The starting design was a nanobody (VHH) modelled against a methyltransferase FkbM domain-containing protein from Gemmobacter aquaticus. All structures and binding outcomes here were computed, and no affinity measurement backs them.

Target sequence: MGAQAPATVEELQQKLDKLRRRQRRNERAEWASGFLTAVCGMLRPGDLAIDCGANVGDISARLLASGADVIAFDPEPFAVEKLRHRFADEARFQLIGAAVGTCKGTVHLMRASNFDDNAALGSVKSTVVTGGRMIDETEGNTIAVEQIDFVAFLRDQIARRGEIAFLKMDIEGAELDLIPAIDAAGLFDHIRCTVVETHERKFRARRDDFARMRADIAARHSPSRVNLDWI

Starting nanobody: QVQLVESGGGLVQAGGSLRLSCAASGFTVSSYNMWWYRQAPGKEREWVAAIISRGGSLWYADSVKGRFTISRDNAKNTVYLQMNSLKPEDTAVYYCNVYIRKGPFDDDDYWGQGTQVTVSA

A model of the two together, with the target as the first chain:
Amino acid sequence: MGAQAPATVEELQQKLDKLRRRQRRNERAEWASGFLTAVCGMLRPGDLAIDCGANVGDISARLLASGADVIAFDPEPFAVEKLRHRFADEARFQLIGAAVGTCKGTVHLMRASNFDDNAALGSVKSTVVTGGRMIDETEGNTIAVEQIDFVAFLRDQIARRGEIAFLKMDIEGAELDLIPAIDAAGLFDHIRCTVVETHERKFRARRDDFARMRADIAARHSPSRVNLDWI
Amino acid sequence: QVQLVESGGGLVQAGGSLRLSCAASGFTVSSYNMWWYRQAPGKEREWVAAIISRGGSLWYADSVKGRFTISRDNAKNTVYLQMNSLKPEDTAVYYCNVYIRKGPFDDDDYWGQGTQVTVSA
């Protein structure tokens, strides 16, 4: 009788809660996929798309398939190697192995504690650390990488092309400072569509700063132009 | 052949005005983004104003907003920079510039010879 006893109300509620969380996650993933599909369907040959945090190149590949020219950024050396290999023969792809920020300089990437294991599997997970949140700043777990002035970069590209057709930013918290700088320079009016993966979940002490940034952007730009809720 | 020829520079007292011209040949100014830059002695060349071909948007450096106006005359294939309320720090050689695309990441970068603007106190 005990092995066949019906589930308790608590057990059913826990199971329902788990299924609801999975459903919400799947719906968000489908929405993001649909949004990107629509963006790619509107890109034309000669359009410029920029993929910040390109990682292994999955988003860049979709942008290239749409006919766009693609500039990708990733400061992580293993990501750079994989991107160069993947797109070696692609004349419409350019890689810049640097971090994006508000000024030119050198910054340090902190590697996740399992980085060497994940590098063998083709997974790269690194974060920019200035006063780092995730790891002791002892020297064995950092690498120095170049950072470019991304506002200046965007301005130069808009000068050359008249418009950036698509900008994706997945840059591990740097968006908190960079988005207001782009907005202050008036550049979002010259970028057809921007999508951002924000990282307030990784930077909980900065949660109120993210909320303020989101409110300021929403007050000034349509979410179809500057989409902070893509993923 | 692409050429840019600037004119209209000169000596002017602070608070005065000048209009610079950039006569273009070898391309149609309305089809390309057109730029004004300036370079003061001992300083790096800096961006001043732009007119963007798509949509006709006008861009200005913060240091000249409200004082300078960029425009173009398509019939004359010429770009202008109207400079009002001039200050001594506006003293520089002013250059006209265009980027002409040859490939996905390959642009030819054309400059004029420049025209001198000198603003006296």

Residues are numbered sequentially along each chain, not by an antibody scheme.

The nanobody sat against a target helix and its neighboring loops and strands. From CDR1, N33 hydrogen-bonded to the backbone of target A159 and W35 rested on the same residue, while framework W47 lay against target R155. From CDR2, I52 touched target G162, R54 formed a salt bridge with target E163, and W59 covered target I158 and H190, hydrogen-bonding to the latter.

In CDR3, Y99, R101 and D107 met the helix around target R160 and R161. P104 touched target R92 and made a backbone hydrogen bond to R161, and F105 lay across target D69, I71, R92, F93 and Q94. This design was the first lead, and each candidate was built on and compared with the current lead.

## Candidate 1: I52N

Following I52N, predicted binding was greatly reduced, and the mutation was dropped. The isoleucine had rested against target G162, but the asparagine variant could not be placed reliably. Glycine exposes a flat stretch of backbone that a nonpolar side chain can cover, and a polar amide may have been costly to bury there.

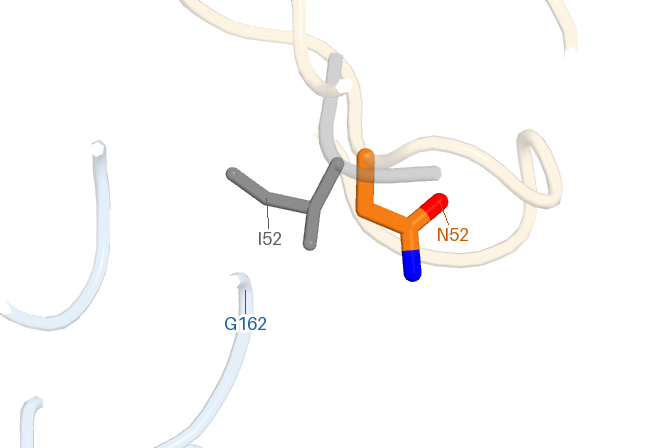
I52N near target G162, with the variant laid onto the earlier pose and the old side chain in gray, the new one in orange and target residues in blue. Throughout, dashed lines are the polar contacts of just the one model drawn; the text follows the consensus of the predictions, so the two can differ.

## Candidate 2: R54A+F105L

According to the prediction, R54A+F105L made the binder far worse at holding the target. No dependable pose emerged. Alanine could not reproduce the salt bridge from R54 to target E163, although it removed a positive charge near target R44 and R192. Leucine replaced the ring that had spanned the target's strands. Either loss could have mattered, and neither mutation was kept.

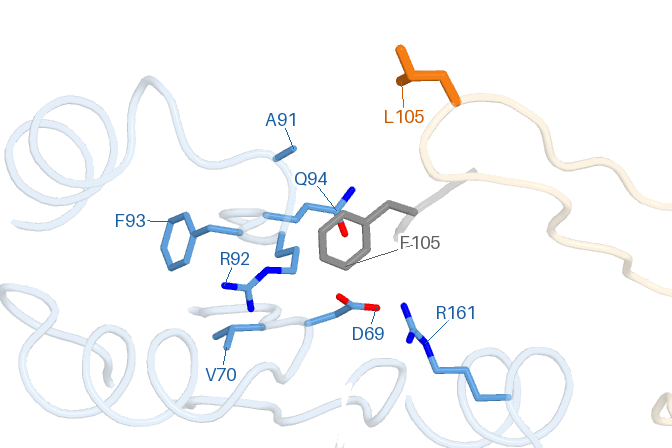
F105L laid onto the earlier pose, with target D69, R92, F93 and Q94.

## Candidate 3: P104A

P104A was unfavorable for predicted binding and was set aside. Alanine kept the contact with target R92 and the backbone hydrogen bond to R161, and even added a contact with D69, so the contacts did not explain the decline. A smaller, less constrained residue may have supported this CDR3 turn less well.

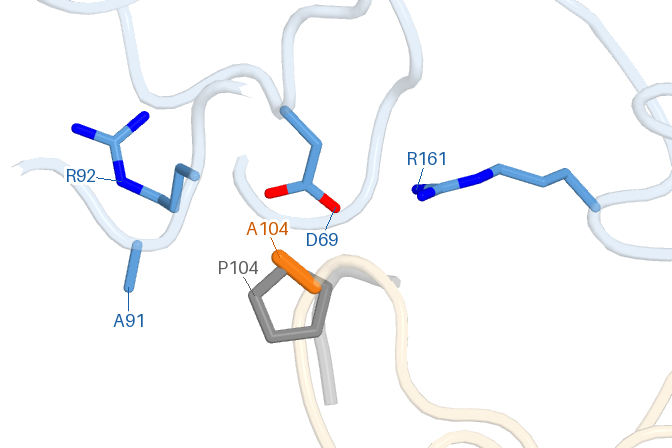
P104A beside target D69, A91, R92 and R161.

## Candidate 4: W35Y+R101K

The binder bearing W35Y+R101K was predicted to engage the target much less tightly than the current lead, which stayed in place. W35 had covered target A159, and R101 had lain against target R161 despite their like charges. The variant's placement was too uncertain to read new contacts. Both mutations preserved chemical class but gave up a broad, flat group, the indole or the guanidinium, and their effects could not be separated.

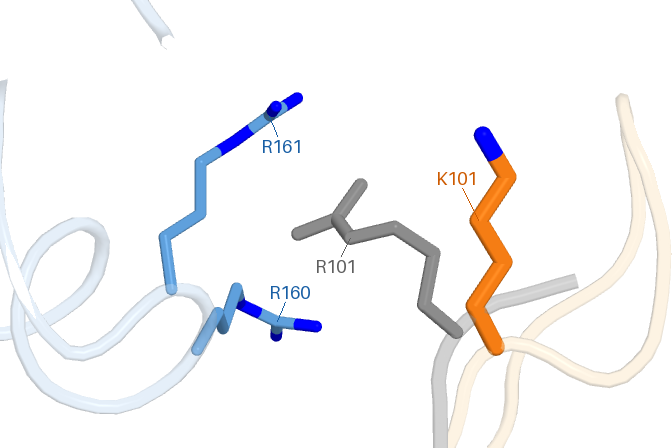
R101K laid onto the earlier pose, near target R160 and R161.

## Candidate 5: F105L

The F105L change seemed to hurt predicted binding badly, and it was rejected. Even alone, it left the model without a trustworthy pose. Leucine is hydrophobic too, so the patch from target D69 and I71 to Q94 probably needed the reach and flat face of a ring. This mutation could also have accounted for the second candidate's result, leaving R54A unresolved.

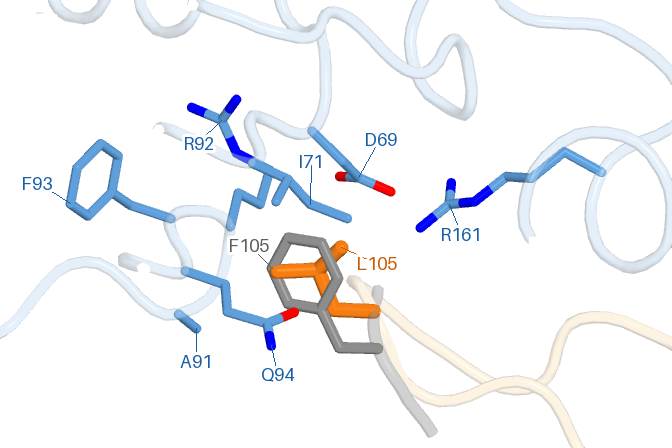
F105L with target D69, I71, R92, F93 and Q94.

## Candidate 6: N33P+Y99F

After N33P+Y99F, modelled binding was about the same, and the lead was retained. Proline lost the hydrogen bond to the backbone of target A159 and touched G162 instead. Phenylalanine covered target A159 and R160 as tyrosine had, and binder W59 gained a contact with target L187. The tyrosine hydroxyl looked dispensable, and new packing may have offset the missing bond.

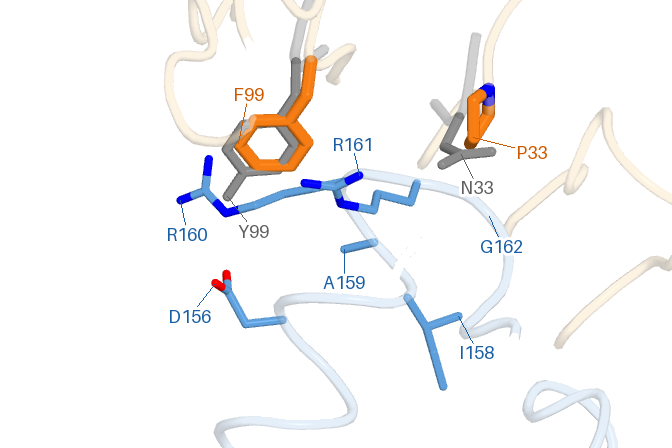
N33P+Y99F around target A159, R160 and G162.

## Candidate 7: Y99R+F105L

By the prediction, Y99R+F105L left the binder much worse at holding the target, and the pair was discarded. No credible pose was found. Arginine brought a positive charge to a position that had faced target R160, a plausible source of repulsion. However, F105L had been just as disruptive alone, so this said little about Y99R.

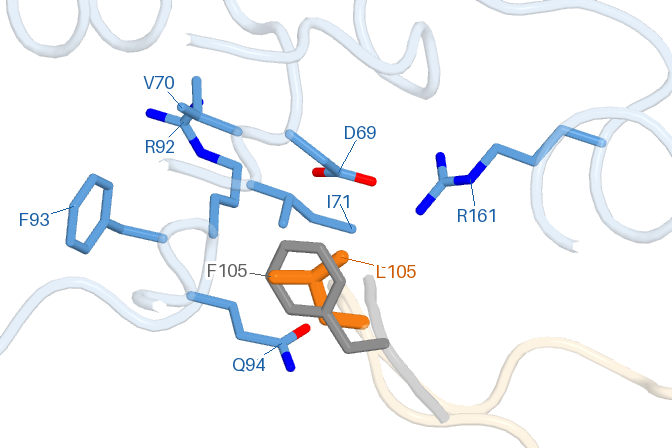
F105L beside target D69, V70, I71, R92 and F93.

## Candidate 8: N33T

N33T was favorable for predicted binding and became the current lead. Threonine kept the hydrogen bond to the backbone of target A159 and also packed against that residue. Its short, branched side chain, carrying both a hydroxyl and a methyl, probably fitted the end of the helix more snugly than asparagine. Elsewhere, binder R54 gained contact with target G162, and W59 with target R155 and L187.

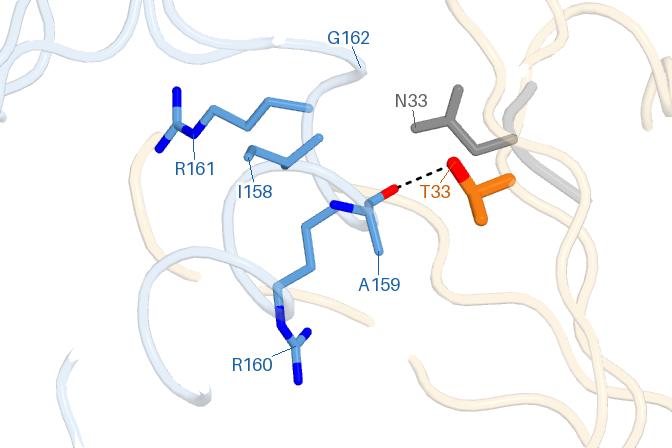
N33T among target I158, A159, R160 and G162.

## Candidate 9: T33S+I52L

With T33S+I52L, the binder was expected to engage the target less tightly than the current lead, so neither mutation was carried forward. Serine preserved both the hydrogen bond and the packing at target A159. Leucine moved off target G162, where isoleucine had sat, and onto H190. That shift was the visible difference, but the loss of threonine's methyl could also have contributed.

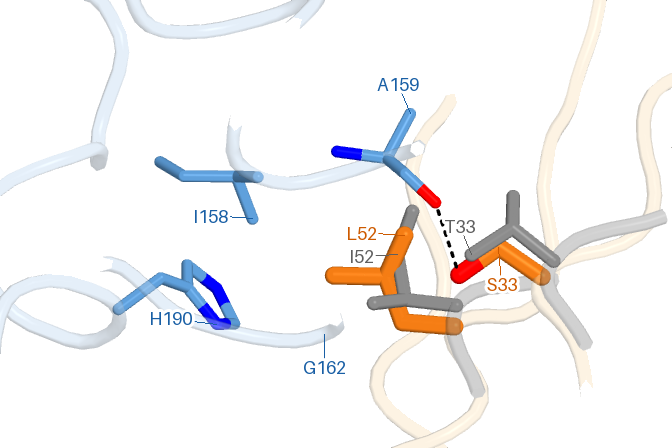
T33S+I52L with target I158, A159, G162 and H190.

## Candidate 10: P104G+F105E

The P104G+F105E change appeared to do severe harm to predicted binding and was dropped. The model could not settle on a pose. Glycine removed the proline that had touched target D69 and R92, and probably loosened the loop. Glutamate replaced the neighboring aromatic ring with a negative charge close to target D69. Both fitted the earlier sensitivity of these positions, though neither was tested alone.

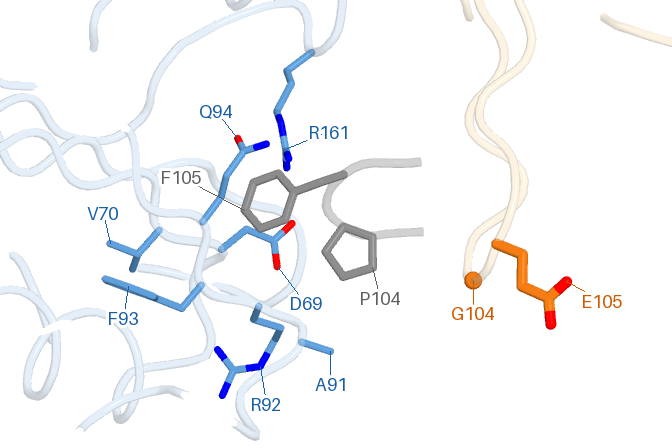
P104G+F105E laid onto the earlier pose, with target D69, R92, F93 and Q94.

## Candidate 11: R54K+D107W

Following R54K+D107W, predicted binding was enhanced, and the pair entered the lead. Lysine kept the packing on target G162 and E163 and the salt bridge to E163, though it sat near the like charge of target R192. Tryptophan gave up aspartate's salt bridge with target R160 and lay against both R160 and R161.

An indole can cover arginine's aliphatic stem and interact with its charged end, which may have been worth more than an exposed ion pair. The credit could not be divided between the mutations. Binder R101 stopped packing on target R161, and P104 lost contact with target D69.

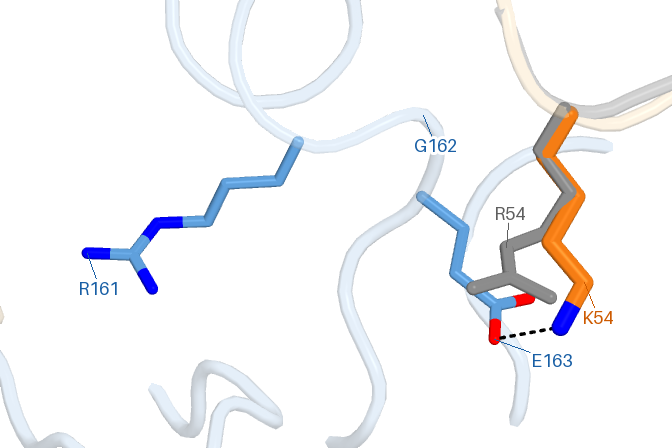
R54K beside target R161, G162 and E163.

## Candidate 12: R101N

According to the model, R101N made the binder worse at holding the target, and arginine stayed. In the current lead, R101 formed a salt bridge with target D69 and a hydrogen bond to the backbone of target G46. Asparagine made no stable contact, and binder F105 lost its contact with target V70. Arginine's length and charge apparently outweighed any repulsion from target R161.

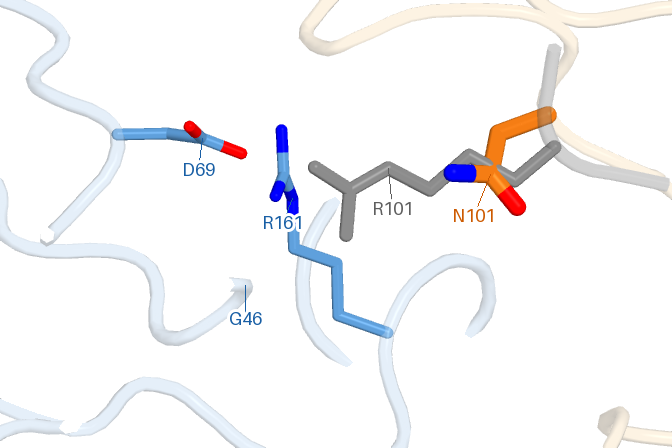
R101N near target G46, D69 and R161.

## Candidate 13: T33N+W107D

T33N+W107D was strongly unfavorable for predicted binding and was not kept. Both positions had reverted to their starting residues. Asparagine did not recover its hydrogen bond to target A159 and only grazed R160, R161 and G162. Aspartate regained the salt bridge with target R160 at the cost of tryptophan's packing. Binder K54 lost contact with target G162, while W47 regained target R155.

Since K54 remained, lysine seemed insufficient to sustain the earlier gains. The result supported T33 and W107 together.

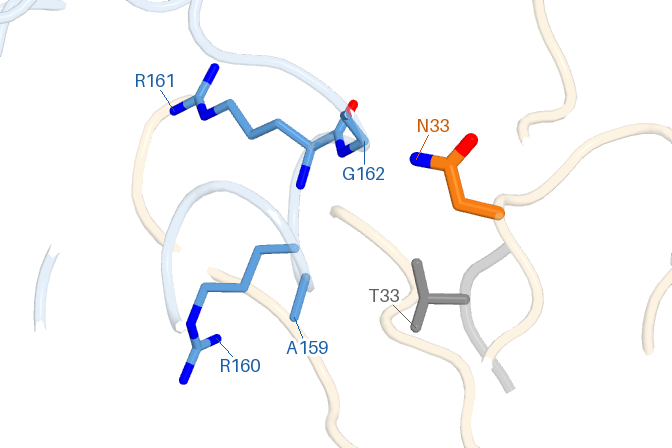
T33N with target A159, R160, R161 and G162.

## Candidate 14: Y99Q+P104I

The binder bearing Y99Q+P104I was predicted to engage the target more tightly than the current lead, and replaced it. Glutamine still packed on target R160 as tyrosine had, and added a hydrogen bond to it. Isoleucine kept the backbone hydrogen bond to target R161 and extended proline's contact with R92 to D69 and A91. Its bulk and branching may have filled and braced the turn where alanine could not, though neither mutation was isolated.

Binder W35 and W47 also gained contact with target R155, while I52 lost target G162 and R101 lost its bond to target G46.

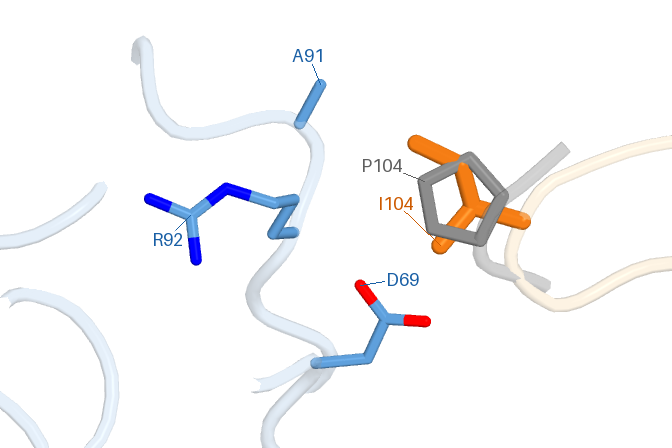
P104I beside target D69, A91 and R92.

## What the predictions favor

The best design carried N33T+R54K+Y99Q+P104I+D107W. Its predicted binding was far better than that of the starting nanobody, with a confidently modelled interface.

Final nanobody: QVQLVESGGGLVQAGGSLRLSCAASGFTVSSYTMWWYRQAPGKEREWVAAIISKGGSLWYADSVKGRFTISRDNAKNTVYLQMNSLKPEDTAVYYCNVQIRKGIFDWDDYWGQGTQVTVSA

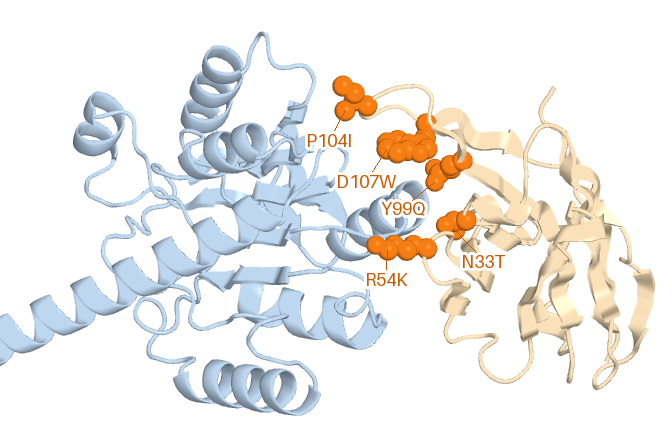
The whole final complex, with the target in pale blue, the binder in pale orange and side chains that differ from the start as orange spheres.

On the target's strands, the predictions favored an aromatic ring at binder position 105, a bulky nonpolar residue at 104, and arginine at 101 reaching target D69. Along the helix, they favored threonine at 33 against target A159. The best design also met target R160 and R161 with uncharged side chains, Q99 and W107, though each arrived with a second mutation.

A positive residue at binder position 54 consistently paired with target E163 in the leads. W35, W47 and W59 supplied broad packing around target R155, but none was tested alone. Isoleucine remained the preferred residue at 52, even though its G162 contact was absent at the end.

The predictions argued against leucine at 105, alanine at 104, and asparagine at 52 or 101. Across the site, they mostly favored side chains that covered the target closely while keeping the polar links to D69, A159 and E163.